Target, a bacterial PTS EIIA type-2 domain-containing protein: MIKKSLVAKAISLDLPSDKNEAIKVAIKALTKNLSLEEDEVFEAVMAREKALSTAIGLGVAIPHAKIKSIKKFAYSIFCSEDPINFQAPDKTPVRIIVLLLSPENKMKEHVTLLAEISRRLKFSHVRQAILEAKTPKKVAEAFLQAK

Starting design, a 77-residue minibinder: DEEELKLFKKELKELFNEDADEYEDPRYKKYLRSKKKKVVKIYEKMSKEEKKKLFSMSKEDRQDYITQLFAKVIFNQ

Modelled complex:
């Protein structure tokens, strides 16, 4: 279900504490090698975020959007040294962001991927290992090997 | 109302159908059923205003909203 090649392509310890700026930095990192317009991706993610916050609690948010121009899912895990205010329901500042860009017409796979991401990140030892990881490879290992 | 609840359950089942071929593990199927029941309970506790907003959305936006509720249920154990 979750593909190793799509996890943890970028880690940033310098994510801004401002929600909008943090999302911009994450988008730039995720789309670096994709032929995507960053502004279009940002507008789509912010429109989705404005409709219903994607913060799910315990310091985790999963900002996401459907992108018409892609045929494959693109996602990555980011962590922030400084807490980011996503106005989460448990009021916990966010330190782990999973940015997910989904193709149109693949809603079932989108749903399954969100469920799997959430299932793995509910464990405190997984979140801690991600926050302590120093490389994208260690972030991916912590996330993919979650038990 | 009962028509809205019926539609919500139908869309939740469409999104999280535990009988789909990609779900082979019986423990995972049981897990999905348990989490869907919790999502329905959250819906039942929503205010009339929240339910009205939900059903004024496009089907696609509503399905994403339901997915987010499911993600939050997973997170609360």
């Amino acid at each position: 279900m979750i593909k190793k090649s799509l996890v943890a392509k970028a880690i940033s310890l310098d994510l801004p504490s401002d929600k909008n700026e943090a999302i911009k930095v994450a988008i730039k990192a995720l789309t670096k090698n994709l032929s995507l317009e960053e502004d279009e991706v940002f507008e789509a993610v912010m429109a989705r975020e404005k409709a219903l916050s994607t913060a799910i609690g315990l310091g985790v948010a999963i900002p996401h959007a459907k992108i018409k121009s892609i045929k494959k899912f693109a996602y990555s895990i980011f962590c922030s040294e400084d807490p980011i205010n996503f106005q989460a329901p448990d009021k916990t500042p966010v330190r782990i962001i999973v940015l997910l860009l989904s193709p149109e017409n693949k809603m079932k796979e989108h749903v399954t991927l969100l469920a799997e991401i959430s299932r793995r990140l509910k464990f405190s030892h997984v979140r801690q290992a991600i926050l302590e990881a120093k490389t994208p490879k260690k972030v991916a290992e912590a996330f993919l090997q979650a038990k | 109302d009962e028509e809205e609840l019926k539609l919500f359950k139908k869309e939740l089942k469409e999104l999280f159908n535990e009988d789909a071929d990609e779900y082979e593990d019986p423990r995972y199927k049981k897990y999905l059923r348990s989490k869907k029941k919790k999502v329905v309970k959250i819906y039942e506790k929503m205010s009339k205003e929240e339910k009205k907003k939900l059903f004024s959305m496009s089907k696609e936006d509503r399905q994403d909203y339901i997915t987010q509720l499911f993600a939050k249920v997973i997170f609360n154990q």

The site on the target includes helical R48, K50 and A51, a loop from L52 to V60, strand residues H64 and K66, and helical positions from M107 to R127. All structures and binding outcomes here are computed, and none has been measured. Mutations always refer to the binder, which starts without a reliably modelled position on the target.

The first candidate carries F75R in the binder's fifth helix, where F75 has no dependable contacts yet. It is predicted to bind more weakly than the start, which remains the running best. Neither design docks convincingly, so contacts cannot explain the difference.

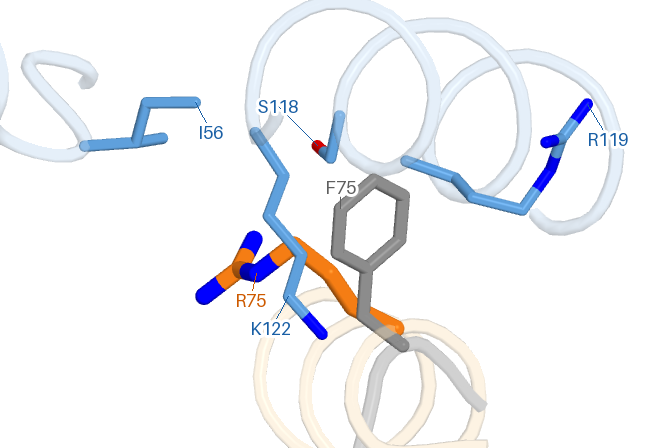
F75R near target I56, S118, R119 and K122, with the old side chain in gray, the new one in orange and target residues in blue. In every panel, a dashed line is a polar contact in that particular model; the description keeps to bonds found in a majority of the models.

Candidate 2 combines D64Y and Q68M, at two fifth-helix positions also without established partners. The modelled interface improves greatly, and this becomes the running best. Y64 lies against target R48, H64, K66, M107 and H110, while M68 meets target L52, T54 and I56. An aromatic ring and a flexible nonpolar chain plausibly bury these surfaces better than the polar originals, though their separate shares are unknown.

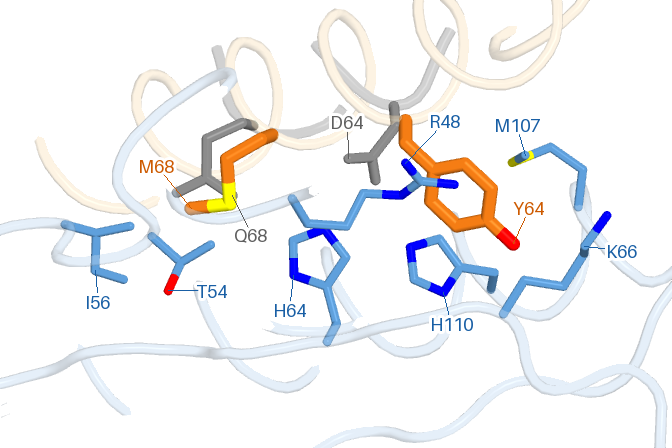
D64Y and Q68M with target R48, T54, I56, H64, K66, M107 and H110.

Next come F16R, at a loop residue touching target V111, and L69F, at a fifth-helix residue touching target L52. Predicted binding weakens. Neither replacement keeps a steady contact, and despite some gains elsewhere, the salt bridge from binder D61 to target R48 disappears. Charge beside the valine or extra bulk beside the leucine could be responsible.

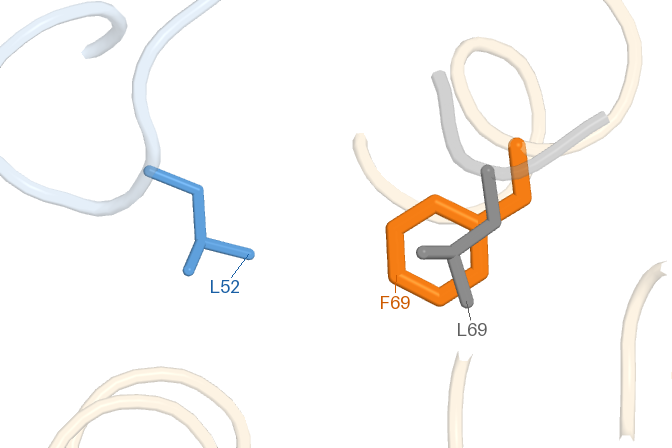
L69F beside target L52.

Candidate 4 pairs Q63R with L69D in the fifth helix, where Q63 rests against target M107 and L69 against target L52. The modelled interface deteriorates sharply, and the binder no longer has a reliable placement. Both mutations put charge next to a nonpolar side chain, which may make burial costly.

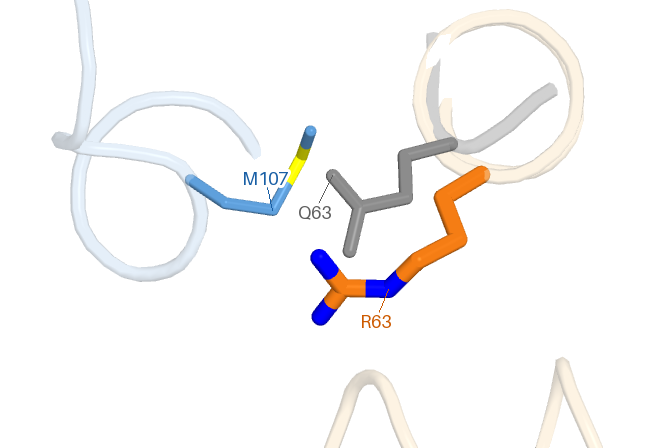
Q63R beside target M107.

L15F and T67V follow. In the first helix, L15 touches target M107 and V111; in the fifth, T67 touches target H110, V111 and L114. This candidate is predicted to bind more weakly. F15 keeps both partners, but V67 loses H110, and binder A71 loses target L114. Added hydrophobicity does not appear to be enough here.

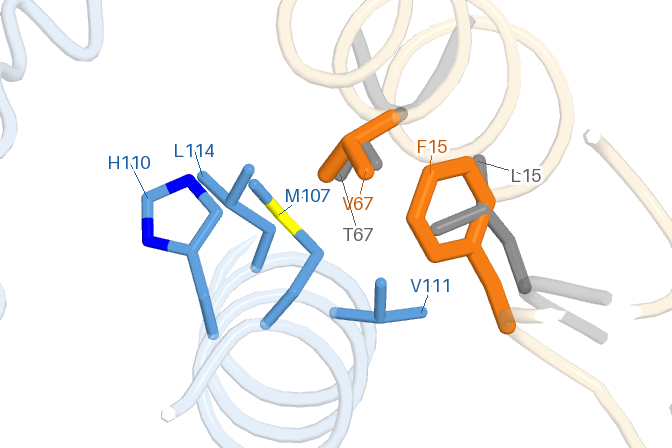
T67V and L15F with target M107, H110, V111 and L114.

Candidate 6 applies F75R alone to the running best, where F75 nestles among target I56, G57, L58, V60, S118, L121 and K122. Predicted binding is far weaker, with no trustworthy docking. The ring probably anchors the helix in this largely nonpolar pocket, where arginine would have to bury a charge.

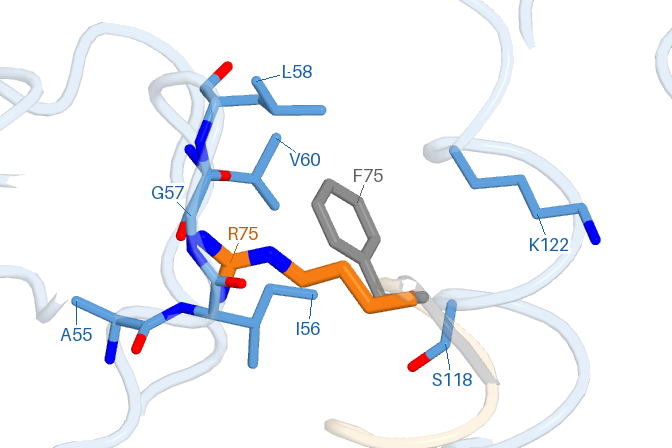
F75R laid onto the earlier design's pose, with target A55, I56, G57, L58, V60, S118 and K122.

D19E lengthens an acidic side chain in the second helix that has no steady target partner. The modelled interface improves, and the mutation is carried forward. E19 makes no steady contact either. Elsewhere, binder F70 gains target V111, while Y64 loses target H64 and T67 loses target L114. These shifts give no clear explanation, though glutamate generally suits a helix better than aspartate.

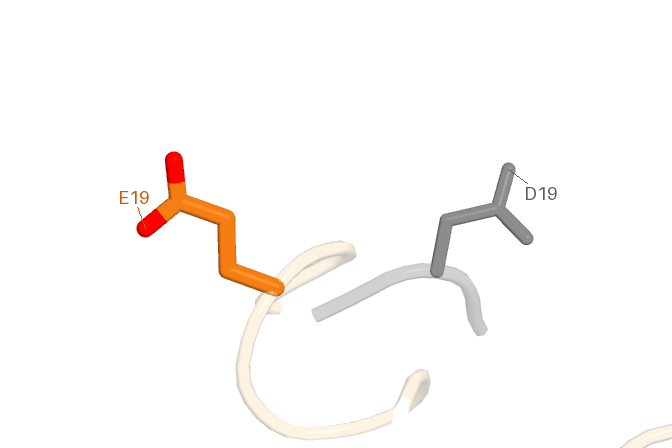
D19E, with no target residue close enough to be drawn.

Candidate 8 carries K53W and Q77E. Binder K53, in the fourth helix, only grazes target K50 and A51, and the terminal Q77 brushes target K122. The pair is predicted to bind more weakly. W53 settles against A51, but E77 forms no salt bridge with K122. Binder K72 loses its contact with target L52 and its hydrogen bond to the backbone of target S53, which may outweigh the gain.

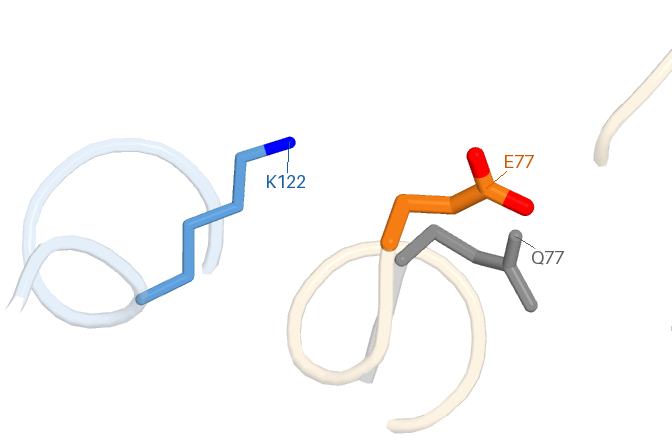
Q77E near target K122.

Y64R and F75Y come next. Y64 lies against target R48, K66, M107 and H110, and F75 occupies the pocket between target I56 and L121. The modelled interface deteriorates severely, leaving the binder's position uncertain. R64 would bring positive charge to an already basic patch, and Y75 would add a hydroxyl to a mostly nonpolar pocket. Either could account for the loss.

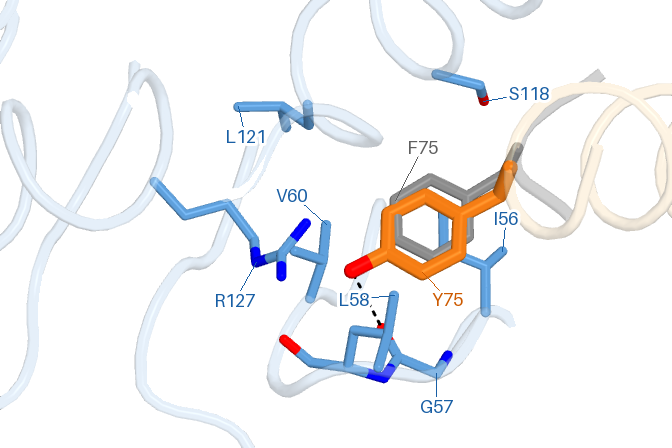
F75Y with target I56, G57, L58, V60, S118, L121 and R127.

Candidate 10 combines F16A, at the contact with target V111, and I74K, at a fifth-helix residue lying against target A115, S118 and R119. Predicted binding is weaker. A16 has no steady partner, K74 retains none of the isoleucine's packing, and the D61 salt bridge to target R48 is lost. A backbone hydrogen bond from K74 to target K122 and new contacts from binder E18, E19 and E22 apparently cannot make up for this.

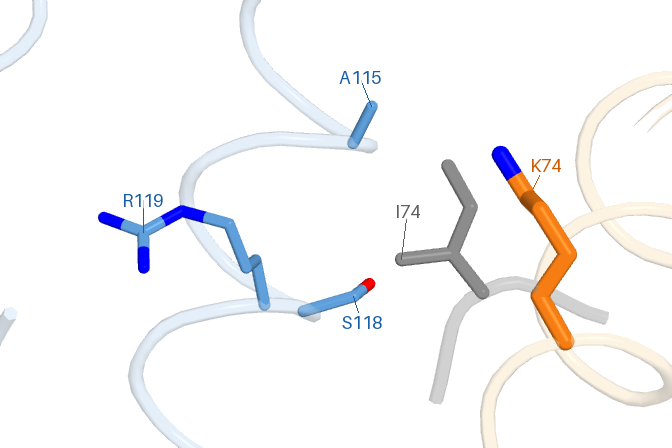
I74K with target A115, S118 and R119.

F16D is then paired with A71W. F16 covers target V111, while A71, in the fifth helix, touches target L114 and hydrogen-bonds through its backbone to target S118. This candidate is predicted to bind much more weakly and does not dock reliably. Tryptophan may be too large where the helix approaches the target so closely, and aspartate is a poor match for valine.

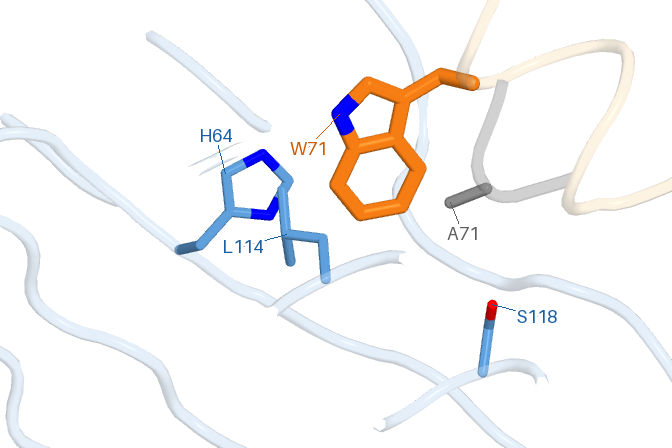
A71W with target H64, L114 and S118.

Candidate 12 carries E60Q and Q77R. Binder E60, in the fifth helix, forms a salt bridge with target K66, and Q77 skims target K122. The modelled interface deteriorates. Q60 still touches K66, but an ordinary hydrogen bond replaces the charge pair, and R77 stays marginal. Removing an acid and adding a base both seem ill suited to these target lysines.

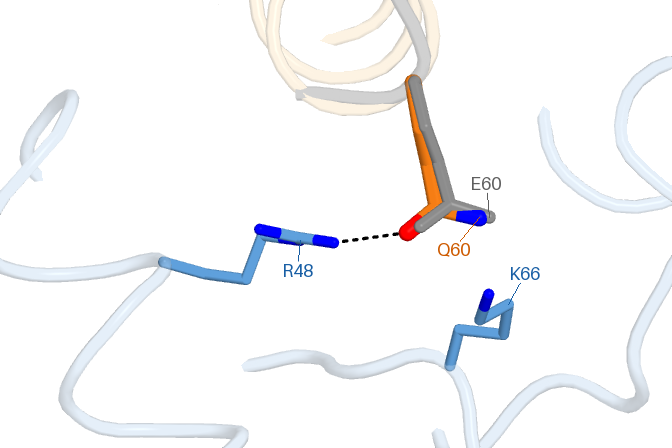
E60Q with target R48 and K66.

K53N and Y65F alter a slight contact with target K50 and A51 and a fifth-helix contact with target A51 and L52, respectively. Weaker binding is predicted. N53 has no steady partner, F65 keeps only L52, and binder F70 loses target V111. The tyrosine's hydroxyl may help it reach A51, although the pair does not isolate that effect.

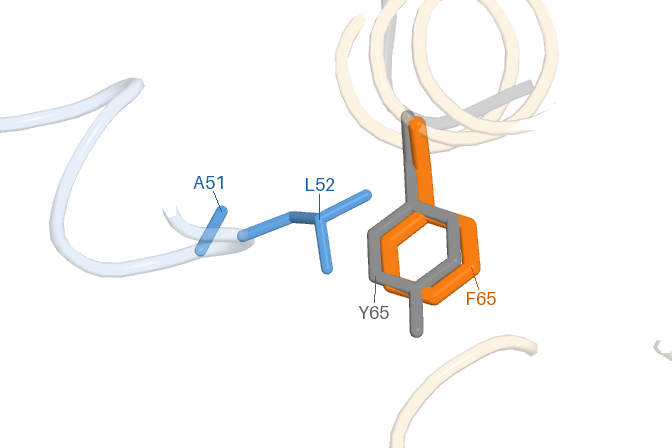
Y65F with target A51 and L52.

Candidate 14 brings F16M, opposite target V111, together with M68I, opposite target L52, T54 and I56. The modelled interface deteriorates. M16 hardly reaches V111, and I68 trades I56 for target H64, while binder Y64 loses target K66. Both replacements remain nonpolar, so shape probably matters: methionine lacks the ring's broad face, and branched isoleucine lacks methionine's reach.

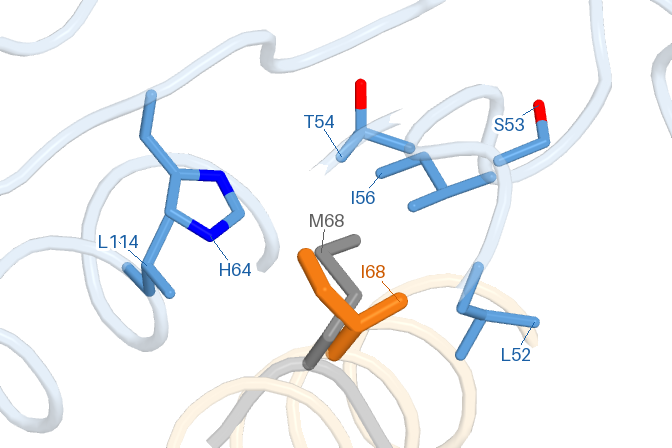
M68I with target L52, S53, T54, I56, H64 and L114.

N17D and Q77N change two loop residues that only brush target K108 and K122, respectively. The candidate is predicted to bind more tightly, and both mutations join the running best. D17 now rests against K108 and the backbone of N77 hydrogen-bonds to K122, although binder Q63 loses target M107. An acid beside K108 is plausibly favorable, but no salt bridge is modelled and neither mutation can take sole credit.

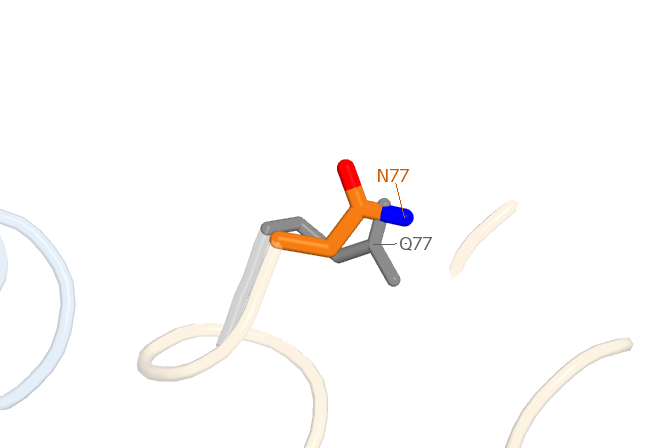
Q77N, with no target residue close enough to be drawn.

Candidate 16 combines D61E, at the fifth-helix salt bridge to target R48, with M68Y, at the contact with target L52, T54 and I56. The modelled interface deteriorates markedly. E61 keeps the charge but loses the bridge. Y68 touches target T54 and H64 and hydrogen-bonds to the backbone of target S53 and A55, yet gives up L52 and I56, and binder K72 loses its own bond to S53. The new hydrogen bonds seem poor compensation for these losses.

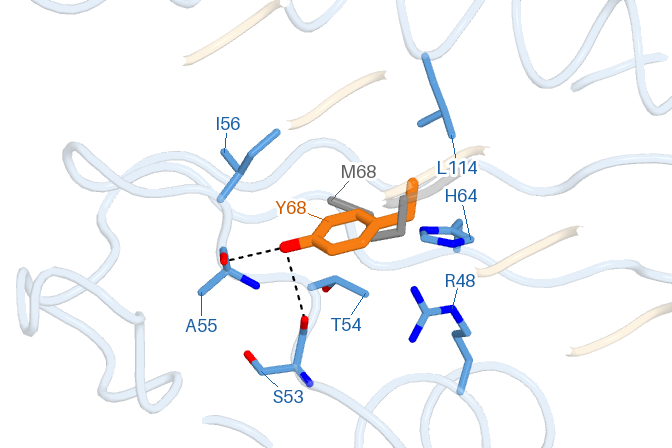
M68Y with target R48, S53, T54, A55, I56, H64 and L114.

Y28F, at a third-helix residue with no steady target contact, is tried with F75R, at the pocket lined by target I56, L58, V60 and L121. Predicted binding falls steeply, and no dependable placement remains. F75R alone had a similar effect, so this says little about Y28F.

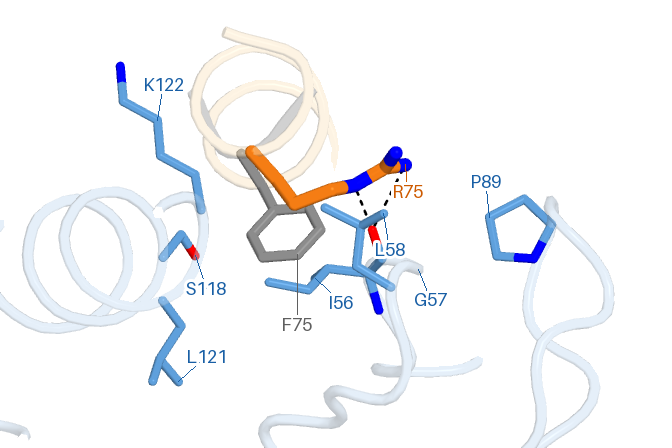
F75R with target I56, G57, L58, P89, S118, L121 and K122.

Candidate 18 pairs R27D with F75R. R27 sits in the third helix without a steady target partner, and F75 fills the same pocket. This design is predicted to bind far more weakly, again without convincing docking. Making the binder more acidic at a distance does not appear to offset losing the ring.

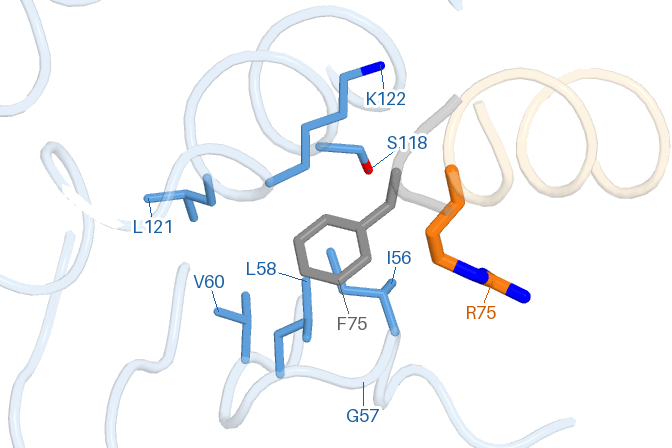
F75R with target I56, G57, L58, V60, S118, L121 and K122.

D17T and D61S replace the aspartate resting against target K108 and the one bridging to target R48. The modelled interface deteriorates. T17 and S61 make only glancing contact with those partners, consistent with the basic residues preferring acidic neighbors.

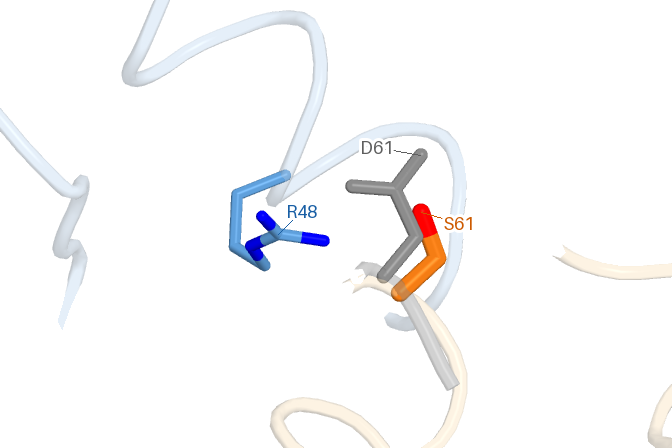
D61S near target R48.

The best design overall is candidate 15, carrying D64Y, Q68M, D19E, N17D and Q77N. It has a confidently modelled interface and is predicted to bind far more tightly than the start.

Final design: DEEELKLFKKELKELFDEEADEYEDPRYKKYLRSKKKKVVKIYEKMSKEEKKKLFSMSKEDRQYYITMLFAKVIFNN

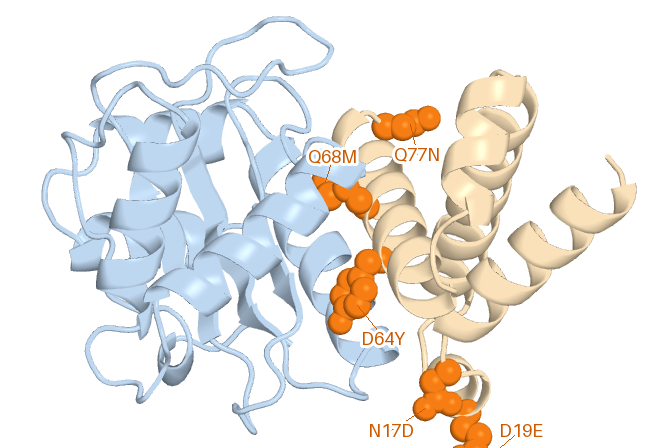
The whole final complex, with the target in pale blue, the binder in pale orange and the side chains that differ from the start as orange spheres.

For this target, the predictions favor a helix with well-fitted, largely nonpolar side chains along one face. Binder F75 fills the pocket around target I56, L58, V60 and L121, and arginine there is the clearest single liability. Y64 and M68 together establish the modelled interface, with an aromatic ring against target R48, K66, M107 and H110, and a flexible chain across target L52, T54 and I56. In support, a small A71 sits by target L114, I74 by target A115, Y65 by target A51 and L52, and T67 by target H110. Binder F16 and F70 cover target V111, and L15 meets target M107.

Around this core, the predictions favor acids facing the target's basic residues: binder E60 at K66, the short D61 at R48 and D17 at K108. Binder K72 hydrogen-bonds to the backbone of target S53, the backbone of N77 bonds to target K122, and E19 helps without a steady contact.

The predictions disfavor charge against the nonpolar surfaces, positive charge at binder position 64, bulk at 71, branched or aromatic replacements at 68, and loss of the ring at 16 or the interface acids. Most of those cautions come from paired mutations, so they are less certain than the preference for phenylalanine over arginine at 75.